Antibody Fv Recognition of an Arginine-Rich Surface on Ribonuclease VapC

The target is bacterial ribonuclease VapC.

Target sequence: MIHLDTSVLVDALTGPRRSARALRRAIEQGERILLSTLVVYEWLRGPRSDEELAAQEALFPRESAVAFGREEAALAATLYRAVRRPRGREIDLAVAACAITHGAQFWTLNSEDFRDVPELALFAPGGA

Starting antibody Fv, heavy chain (VH) and light chain (VL): VH: EVQLVQSGAEVKKPGASVKVSCKASGYSFTLFFMYWVRQAPGQGLEWIGEINPYNGKTNFNEKFKSRATLTVDTSTSTAYLELSSLRSEDTAVYYCARSGETDYWGQGTLVTVSS VL: DIQMTQSPSSLSASVGDRVTITCKASQNIKDYLAWFQQKPGKAPKGLIYSADSLASGVPSRFSGSGSGTDFTLTISSLQPEDFATYYCQQYKSFPWTFGQGTKVEIK

In silico complex, binder last:
Amino acid sequence: MIHLDTSVLVDALTGPRRSARALRRAIEQGERILLSTLVVYEWLRGPRSDEELAAQEALFPRESAVAFGREEAALAATLYRAVRRPRGREIDLAVAACAITHGAQFWTLNSEDFRDVPELALFAPGGA
Amino acid sequence: EVQLVQSGAEVKKPGASVKVSCKASGYSFTLFFMYWVRQAPGQGLEWIGEINPYNGKTNFNEKFKSRATLTVDTSTSTAYLELSSLRSEDTAVYYCARSGETDYWGQGTLVTVSS
Amino acid sequence: DIQMTQSPSSLSASVGDRVTITCKASQNIKDYLAWFQQKPGKAPKGLIYSADSLASGVPSRFSGSGSGTDFTLTISSLQPEDFATYYCQQYKSFPWTFGQGTKVEIK
Repeated sequence: MIHLDTSVLVDALTGPRRSARALRRAIEQGERILLSTLVVYEWLRGPRSDEELAAQEALFPRESAVAFGREEAALAATLYRAVRRPRGREIDLAVAACAITHGAQFWTLNSEDFRDVPELALFAPGGA
Repeated sequence: EVQLVQSGAEVKKPGASVKVSCKASGYSFTLFFMYWVRQAPGQGLEWIGEINPYNGKTNFNEKFKSRATLTVDTSTSTAYLELSSLRSEDTAVYYCARSGETDYWGQGTLVTVSS
Repeated sequence: DIQMTQSPSSLSASVGDRVTITCKASQNIKDYLAWFQQKPGKAPKGLIYSADSLASGVPSRFSGSGSGTDFTLTISSLQPEDFATYYCQQYKSFPWTFGQGTKVEIK
């Protein structure tokens, strides 16, 4: 089970689509892909074309997004206290909390920014 | 209340090993990194390394990497530092510390290495 | 390794004085800087993280500033309990490194 960060969703579905092959491979290998409602928020507020929105809906319908609920809020607050540099990372830590509560590996283009989150399992596309 | 309680003082001979324990309470043990620092008498602070208590992964100061081992026991919320091949210059107070928005420190463990 | 250099190494001050301690990194560490207070025979205590973020329970007379390579800890009105040694610490890159310390003594 893999939870996508917004960085991967954008890199897979927009521009040169550099993450598209890795995402397709994960889906073809039977991995369940999760988006939290926070990632959906960041995606929809961005400069997306109608084609890009349609692709996102076809692959990851908004109604299937996992909620940022009470358990995630409590964990996100603890993660905020667990890192020395929480300022400016409030949403990132909340998305990480969603991955942790669902037992998912977290897929991001910014893996270095999440190495200070102990319970977060990072996904490495390409098996290494 | 966050507490880190360390094991008692040790006296060792050169070439021996020491294992210092650090029992944590008052927080979710696996959600916070633990690190170790030493302070030789009259000297400053020296970072030894850190451990992720969730998965046991470590990062070390290269100075210590060949002789230091960091471990945790999550069932007892206890972290351990083991330092081997002791020398007189390893005489120091050894501290565990929990990393976060506020760091909490153990009381320190004096390790004396003398012949 | 990133070297951290504190100035001064020691200072004498009176209760009520404004005290300023500086810390210089050998490389750009952004705001990945912490300040610790240590009293004799005691473990260090965290004062400031992210260069300017006051740790929980730390009095508002403590403040931090700076980014990049030059950082400052200020005590606006020194109190009797503030006589201690102060250390800066960078946590941008491994190994984490401390300054040599600044001892604040009673005048």

The structures and rankings described here were all computed, and no binding was measured.

1. Residues marked H: or L: belong to the binder's heavy or light chain, numbered sequentially along each; unmarked residues belong to the target. The first edit was phenylalanine H:33 to methionine, in the first heavy-chain loop (CDR-H1). In the starting design, which served as the first template, H:Phe33 lay against Arg115, Asp116 and Pro118. The mutant ranked higher than the template and replaced it. H:Met33 kept Asp116 and Pro118 but gave up Arg115, so the contacts alone do not explain the gain. A flexible, nonpolar chain may simply suit this spot better than a rigid ring.

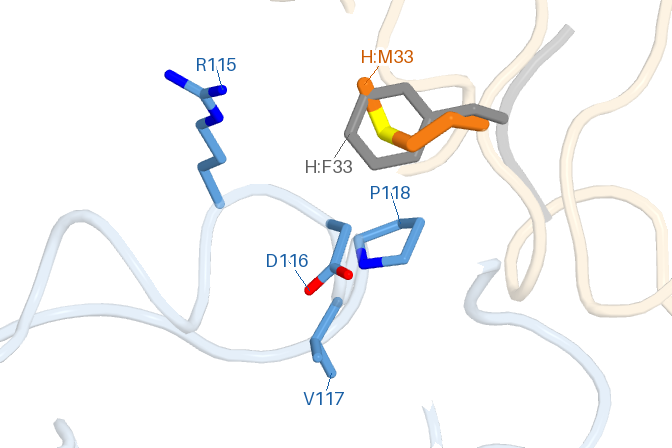
Phenylalanine H:33 to methionine, with the old side chain in gray, the new one in orange, and the target's Arg115, Asp116, Val117 and Pro118 in blue. The close-ups each come from a single predicted structure, whose polar contacts are dashed; the text goes by what most predictions agree on, which may be fewer bonds.

2. Aspartate H:103 to glutamate was an edit in the third heavy-chain loop (CDR-H3), where H:Asp103 formed a salt bridge with Arg84. The calculation separated mutant and template by next to nothing, and the template stayed. H:Glu103 made the same salt bridge. Both side chains are acidic, which probably accounts for the even result.

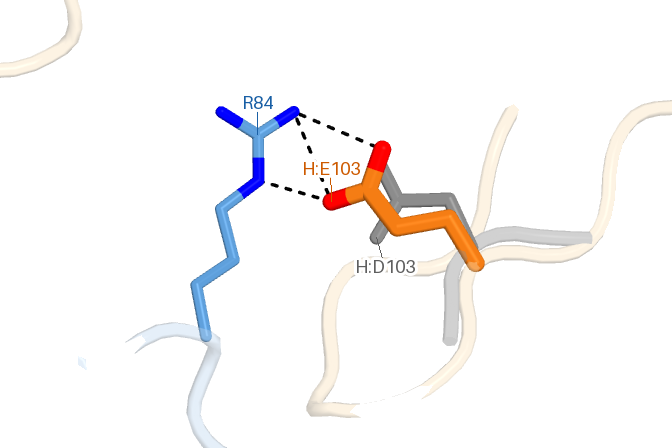
Aspartate H:103 to glutamate, shown with target residue Arg84.

3. Serine L:50 to tryptophan placed the largest natural side chain in the second light-chain loop (CDR-L2). H:Met33 remained in the template, and there L:Ser50 had only slight contact with Arg84 and Arg85. The edit was predicted to impair binding and was not kept. L:Trp50 did rest against Arg85, so the loss came despite a fuller contact. The likely problem is bulk at a position that had held a small residue.

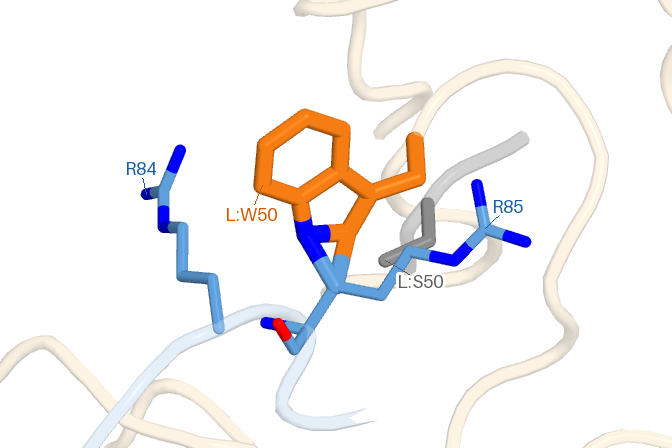
Serine L:50 to tryptophan, shown with target residues Arg84 and Arg85.

4. Two edits in the third light-chain loop (CDR-L3) came together: glutamine L:89 to tryptophan and phenylalanine L:94 to aspartate. L:Gln89 had hydrogen-bonded to Arg84, while L:Phe94 only grazed Arg115. The mutant ranked level with the template, which was retained. L:Trp89 stacked its surface on Arg84, and L:Asp94 formed a salt bridge with Arg115. Elsewhere, H:Glu50 gained a salt bridge with Arg115 and H:Ser99 a hydrogen bond to Arg84, but H:Tyr35 lost its hydrogen bond to Arg84 and H:Leu31 its contact with Thr78. These gains and losses may have offset one another; the separate effects of the two edits are unknown.

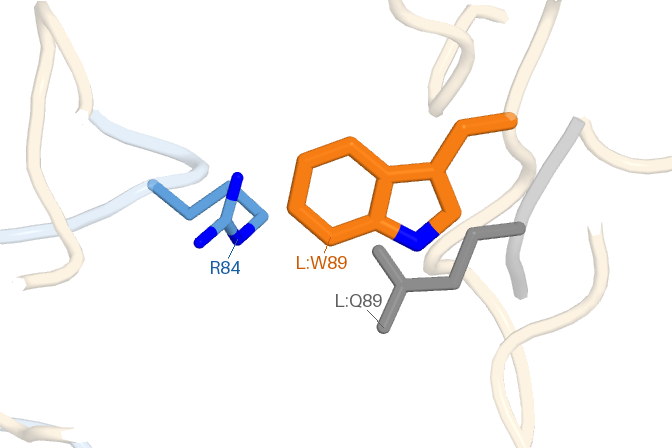
Glutamine L:89 to tryptophan, shown with target residue Arg84.

5. Tyrosine L:32 to serine shortened a side chain in the first light-chain loop (CDR-L1). L:Tyr32 had both covered Arg85 and hydrogen-bonded to it. Even so, the calculation found no real difference, and the template was unchanged. L:Ser32 held no lasting contact with the target. The tyrosine's contacts with Arg85 therefore seem to add little to the predicted binding, perhaps because other residues already engage this arginine.

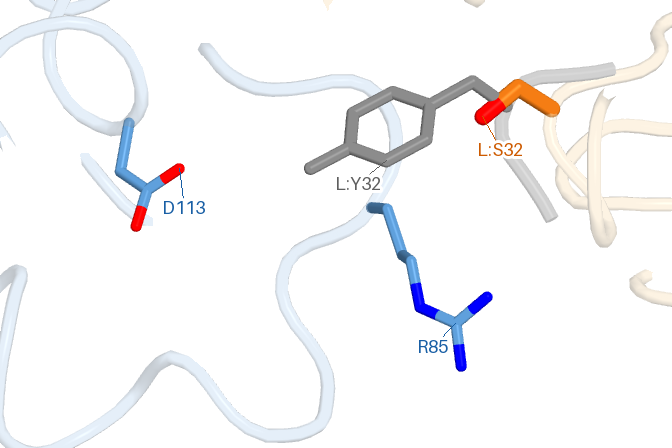
Tyrosine L:32 to serine, shown with target residues Arg85 and Asp113.

6. Glycine H:100 to arginine changed a CDR-H3 residue that sat close to Arg81, Ala82, Val83 and Arg84 without substantial contact. The mutant was strongly disfavored by the calculation and was dropped. The model no longer settled on a reliable placement of the binder, so no new contacts can be read. A likely reason is that a long, positively charged side chain was forced in beside arginines of the same charge.

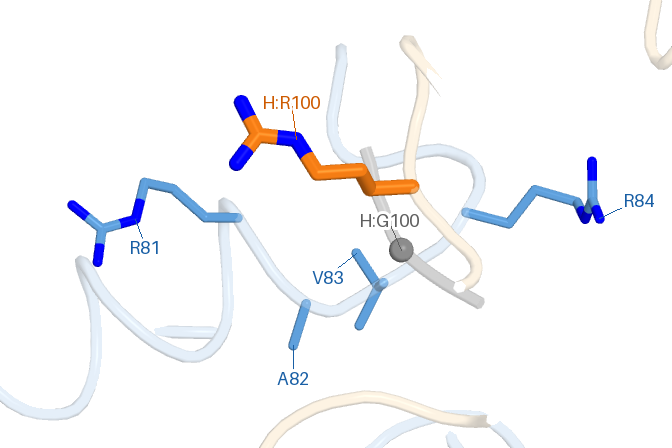
Glycine H:100 to arginine, shown with target residues Arg81, Ala82, Val83 and Arg84.

7. This mutant combined phenylalanine H:32 to proline, in CDR-H1, with tyrosine L:32 to leucine, in CDR-L1. H:Phe32 had covered Thr78, Arg81 and Ala82; L:Tyr32 had touched and hydrogen-bonded to Arg85. The pair ranked far lower than the template, which was kept. Again the predicted complex was too uncertain to yield contacts. Proline, which restricts the backbone, may have disturbed the loop, and L:32 had tolerated serine. Leucine was not tested alone, however, so the blame cannot be assigned.

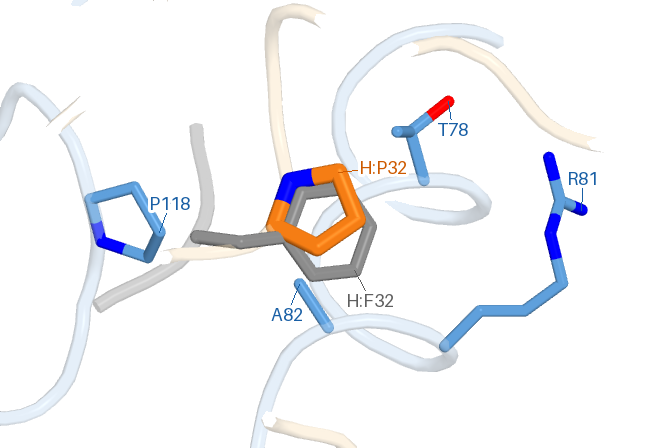
Phenylalanine H:32 to proline, shown with target residues Thr78, Arg81, Ala82 and Pro118.

8. Tyrosine H:54 to phenylalanine removed one hydroxyl group in the second heavy-chain loop (CDR-H2). H:Tyr54 had lain against Pro118 and Glu119. Mutant and template ranked about equally, and the template stood. H:Phe54 touched the same two residues, which suggests that the hydroxyl contributes little here.

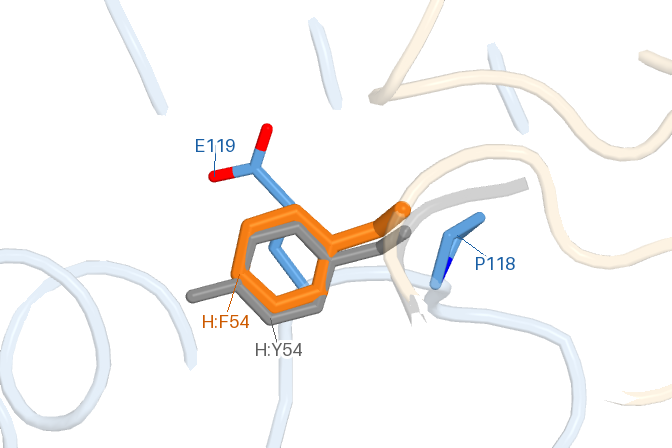
Tyrosine H:54 to phenylalanine, shown with target residues Pro118 and Glu119.

9. Asparagine H:55 to methionine, in CDR-H2, was paired with tyrosine L:91 to aspartate, in CDR-L3. H:Asn55 had made only glancing contact with Pro118, whereas L:Tyr91 had rested on Arg84. Together the edits were predicted to improve binding, and both joined H:Met33 in the template. H:Met55 reached Ala121, a small nonpolar partner. L:Asp91 formed salt bridges with Arg84 and Arg85, and the backbone of L:Asp31 gained a hydrogen bond to Arg85. An acid facing two arginines is a plausible source of the gain, but the contribution of each edit was not isolated.

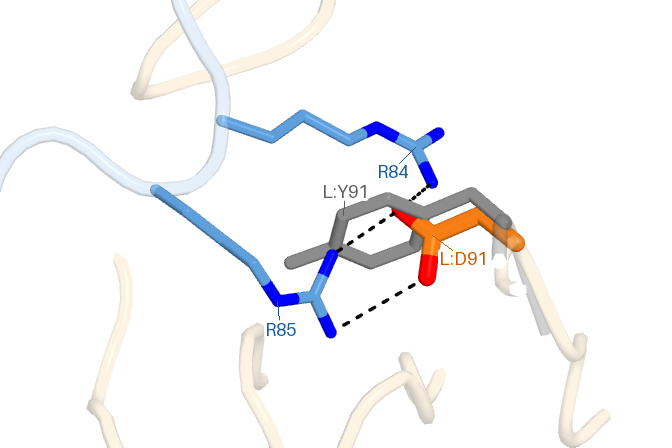
Tyrosine L:91 to aspartate, shown with target residues Arg84 and Arg85.

10. Tyrosine H:35 to tryptophan, in CDR-H1, was combined with alanine L:34 to glutamate, in CDR-L1. H:Tyr35 had hydrogen-bonded to Arg84, and L:Ala34 had scarcely met the same arginine. The mutant ranked lower, leaving the template as it was. H:Trp35 lay against Arg84, and L:Glu34 made salt bridges with Arg84 and Arg85, yet H:Leu31 lost contact with Leu75 and Thr78, and H:Phe32 with Thr78. The added bulk may have shifted CDR-H1 away from these residues, although the pair does not show which edit was responsible.

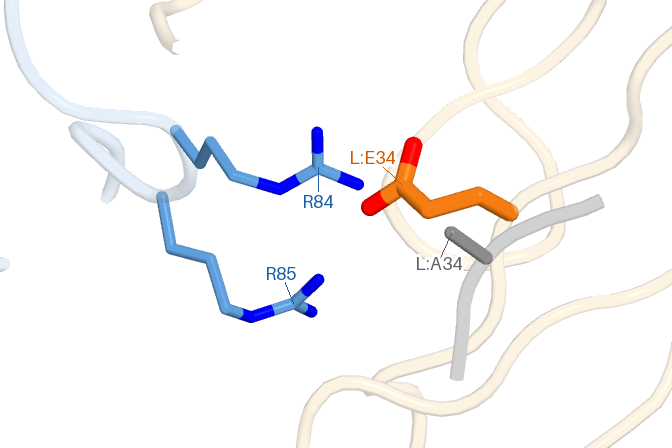
Alanine L:34 to glutamate, shown with target residues Arg84 and Arg85.

11. Tyrosine H:54 to serine and tyrosine L:32 to phenylalanine were made together. H:Tyr54 had touched Pro118 and Glu119, and L:Tyr32 had covered Arg85. The calculation placed the mutant on a par with the template, which was not replaced. Both new residues kept their predecessors' contacts. H:Met55 also met Glu119 and Leu120, and L:Asp52 gained a salt bridge with Arg87. These additions may have compensated for the smaller side chain at H:54.

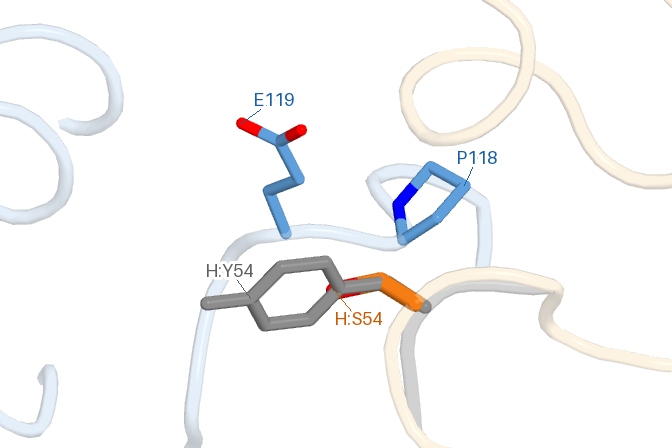
Tyrosine H:54 to serine, shown with target residues Pro118 and Glu119.

12. Two CDR-H3 edits were combined: glutamate H:101 to methionine and aspartate H:103 to glutamate. H:Glu101 had rested on Arg81 and shared backbone hydrogen bonds with Arg81 and Val83; H:Asp103 had formed a salt bridge with Arg84. The mutant was favored by the calculation, and both edits entered the template. H:Met101 kept the backbone pairing and touched Tyr80, Arg81 and Pro86, while H:Glu103 preserved the salt bridge. The broader nonpolar contact of methionine may explain the improvement. The H:103 edit had been neutral alone in an earlier template, but H:Met101 was never tested by itself.

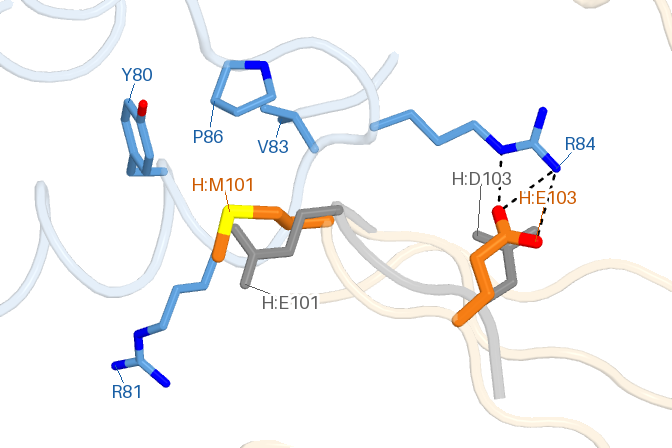
Glutamate H:101 to methionine and aspartate H:103 to glutamate, shown with target residues Tyr80, Arg81, Val83, Arg84 and Pro86.

13. Serine L:50 to alanine returned to CDR-L2, where L:Ser50 now hydrogen-bonded to Arg85. The edit left the predicted ranking essentially unchanged, and serine was retained. L:Ala50 kept only a faint contact with Arg85. The hydrogen bond therefore appears dispensable, and a small side chain sufficient.

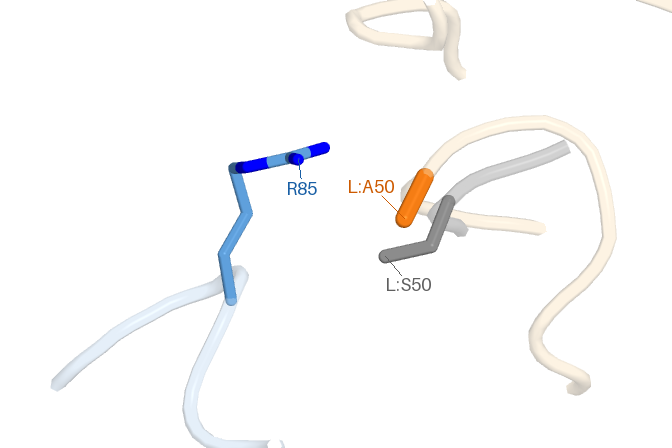
Serine L:50 to alanine, shown with target residue Arg85.

14. Serine H:99 to glutamate introduced an acid into CDR-H3. H:Ser99 had made only marginal contact with Ala82 and Arg84. The mutant was predicted to bind better than the template and took its place. H:Glu99 formed a salt bridge with Arg115 and lay along Arg84, while H:Glu50 also came to rest on Arg115. Attraction to these arginines probably outweighed the cost of placing the new acid near Asp116, which carries the same charge.

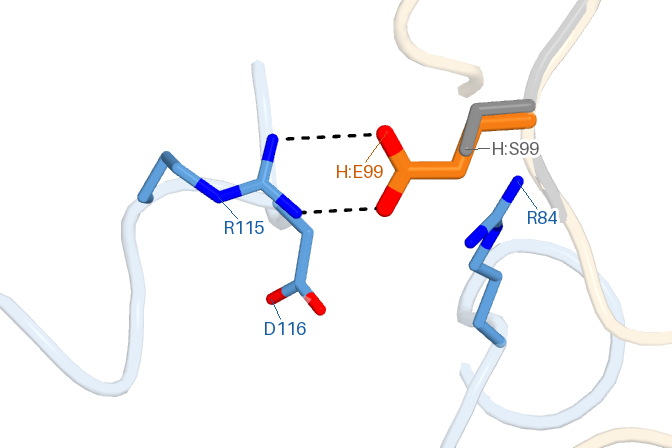
Serine H:99 to glutamate, shown with target residues Arg84, Arg115 and Asp116.

15. Threonine H:30 to valine and methionine H:33 to aspartate were both edits in CDR-H1. H:Thr30 had hydrogen-bonded to Glu119, and H:Met33 had lain against Asp116 and Pro118. The mutant ranked far lower, and the template was kept. No dependable placement emerged from the model, so its contacts are unknown. Negative charge brought near Asp116 could have contributed, as could the loss of the polar threonine; the paired edits do not separate these effects.

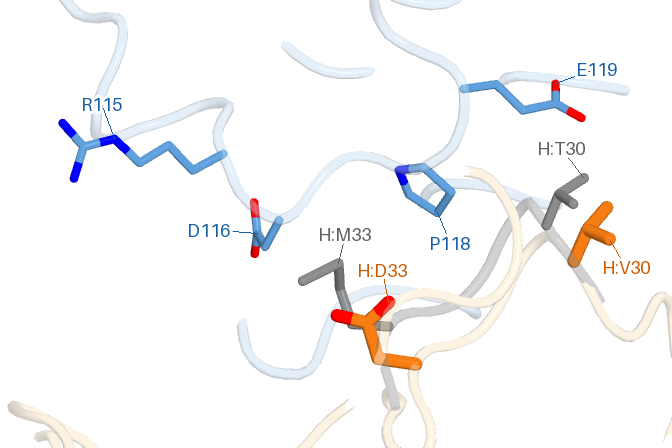
Methionine H:33 to aspartate and threonine H:30 to valine, shown with target residues Arg115, Asp116, Pro118 and Glu119.

The best design overall was the mutant from trial 14. It carried H:Met33, H:Met55, H:Glu99, H:Met101, H:Glu103 and L:Asp91, and it ranked far higher than the starting design.

Final antibody Fv, heavy chain (VH) and light chain (VL): VH: EVQLVQSGAEVKKPGASVKVSCKASGYSFTLFMMYWVRQAPGQGLEWIGEINPYMGKTNFNEKFKSRATLTVDTSTSTAYLELSSLRSEDTAVYYCAREGMTEYWGQGTLVTVSS VL: DIQMTQSPSSLSASVGDRVTITCKASQNIKDYLAWFQQKPGKAPKGLIYSADSLASGVPSRFSGSGSGTDFTLTISSLQPEDFATYYCQQDKSFPWTFGQGTKVEIK

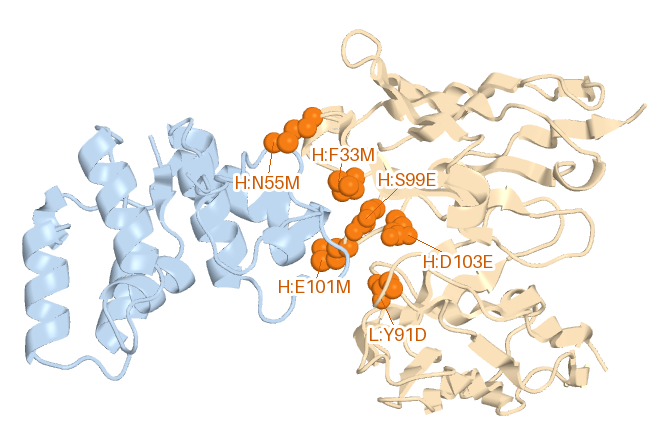
The whole final complex, with the target in pale blue, the binder in pale orange, and the side chains that differ from the start as orange spheres.

What this target wants from a binder

The predictions favored acidic side chains facing the target's arginines. H:103 met Arg84 equally well as aspartate or glutamate, and H:Glu99 improved the ranking alone by engaging Arg115. L:Asp91 fits the same pattern, though it was tested only alongside H:Met55. Acid was no guarantee: L:Glu34 formed salt bridges in a pair that ranked lower, and H:Asp33, near Asp116, appeared in a pair that fared far worse.

Flexible nonpolar side chains suited the edges of the site. Methionine was favored over phenylalanine at H:33, beside Asp116 and Pro118. It also appeared in successful pairs at H:55, near Ala121, and at H:101, near Tyr80 and Arg81.

Other positions were more permissive. L:50 accepted serine or alanine but not tryptophan. H:54 tolerated phenylalanine, and also serine when paired with L:Phe32, while L:32 tolerated serine alone. The predictions advise against arginine at H:100. They also urge caution with proline at H:32, tryptophan at H:35 and valine at H:30, each of which was tried only in a pair that ranked lower.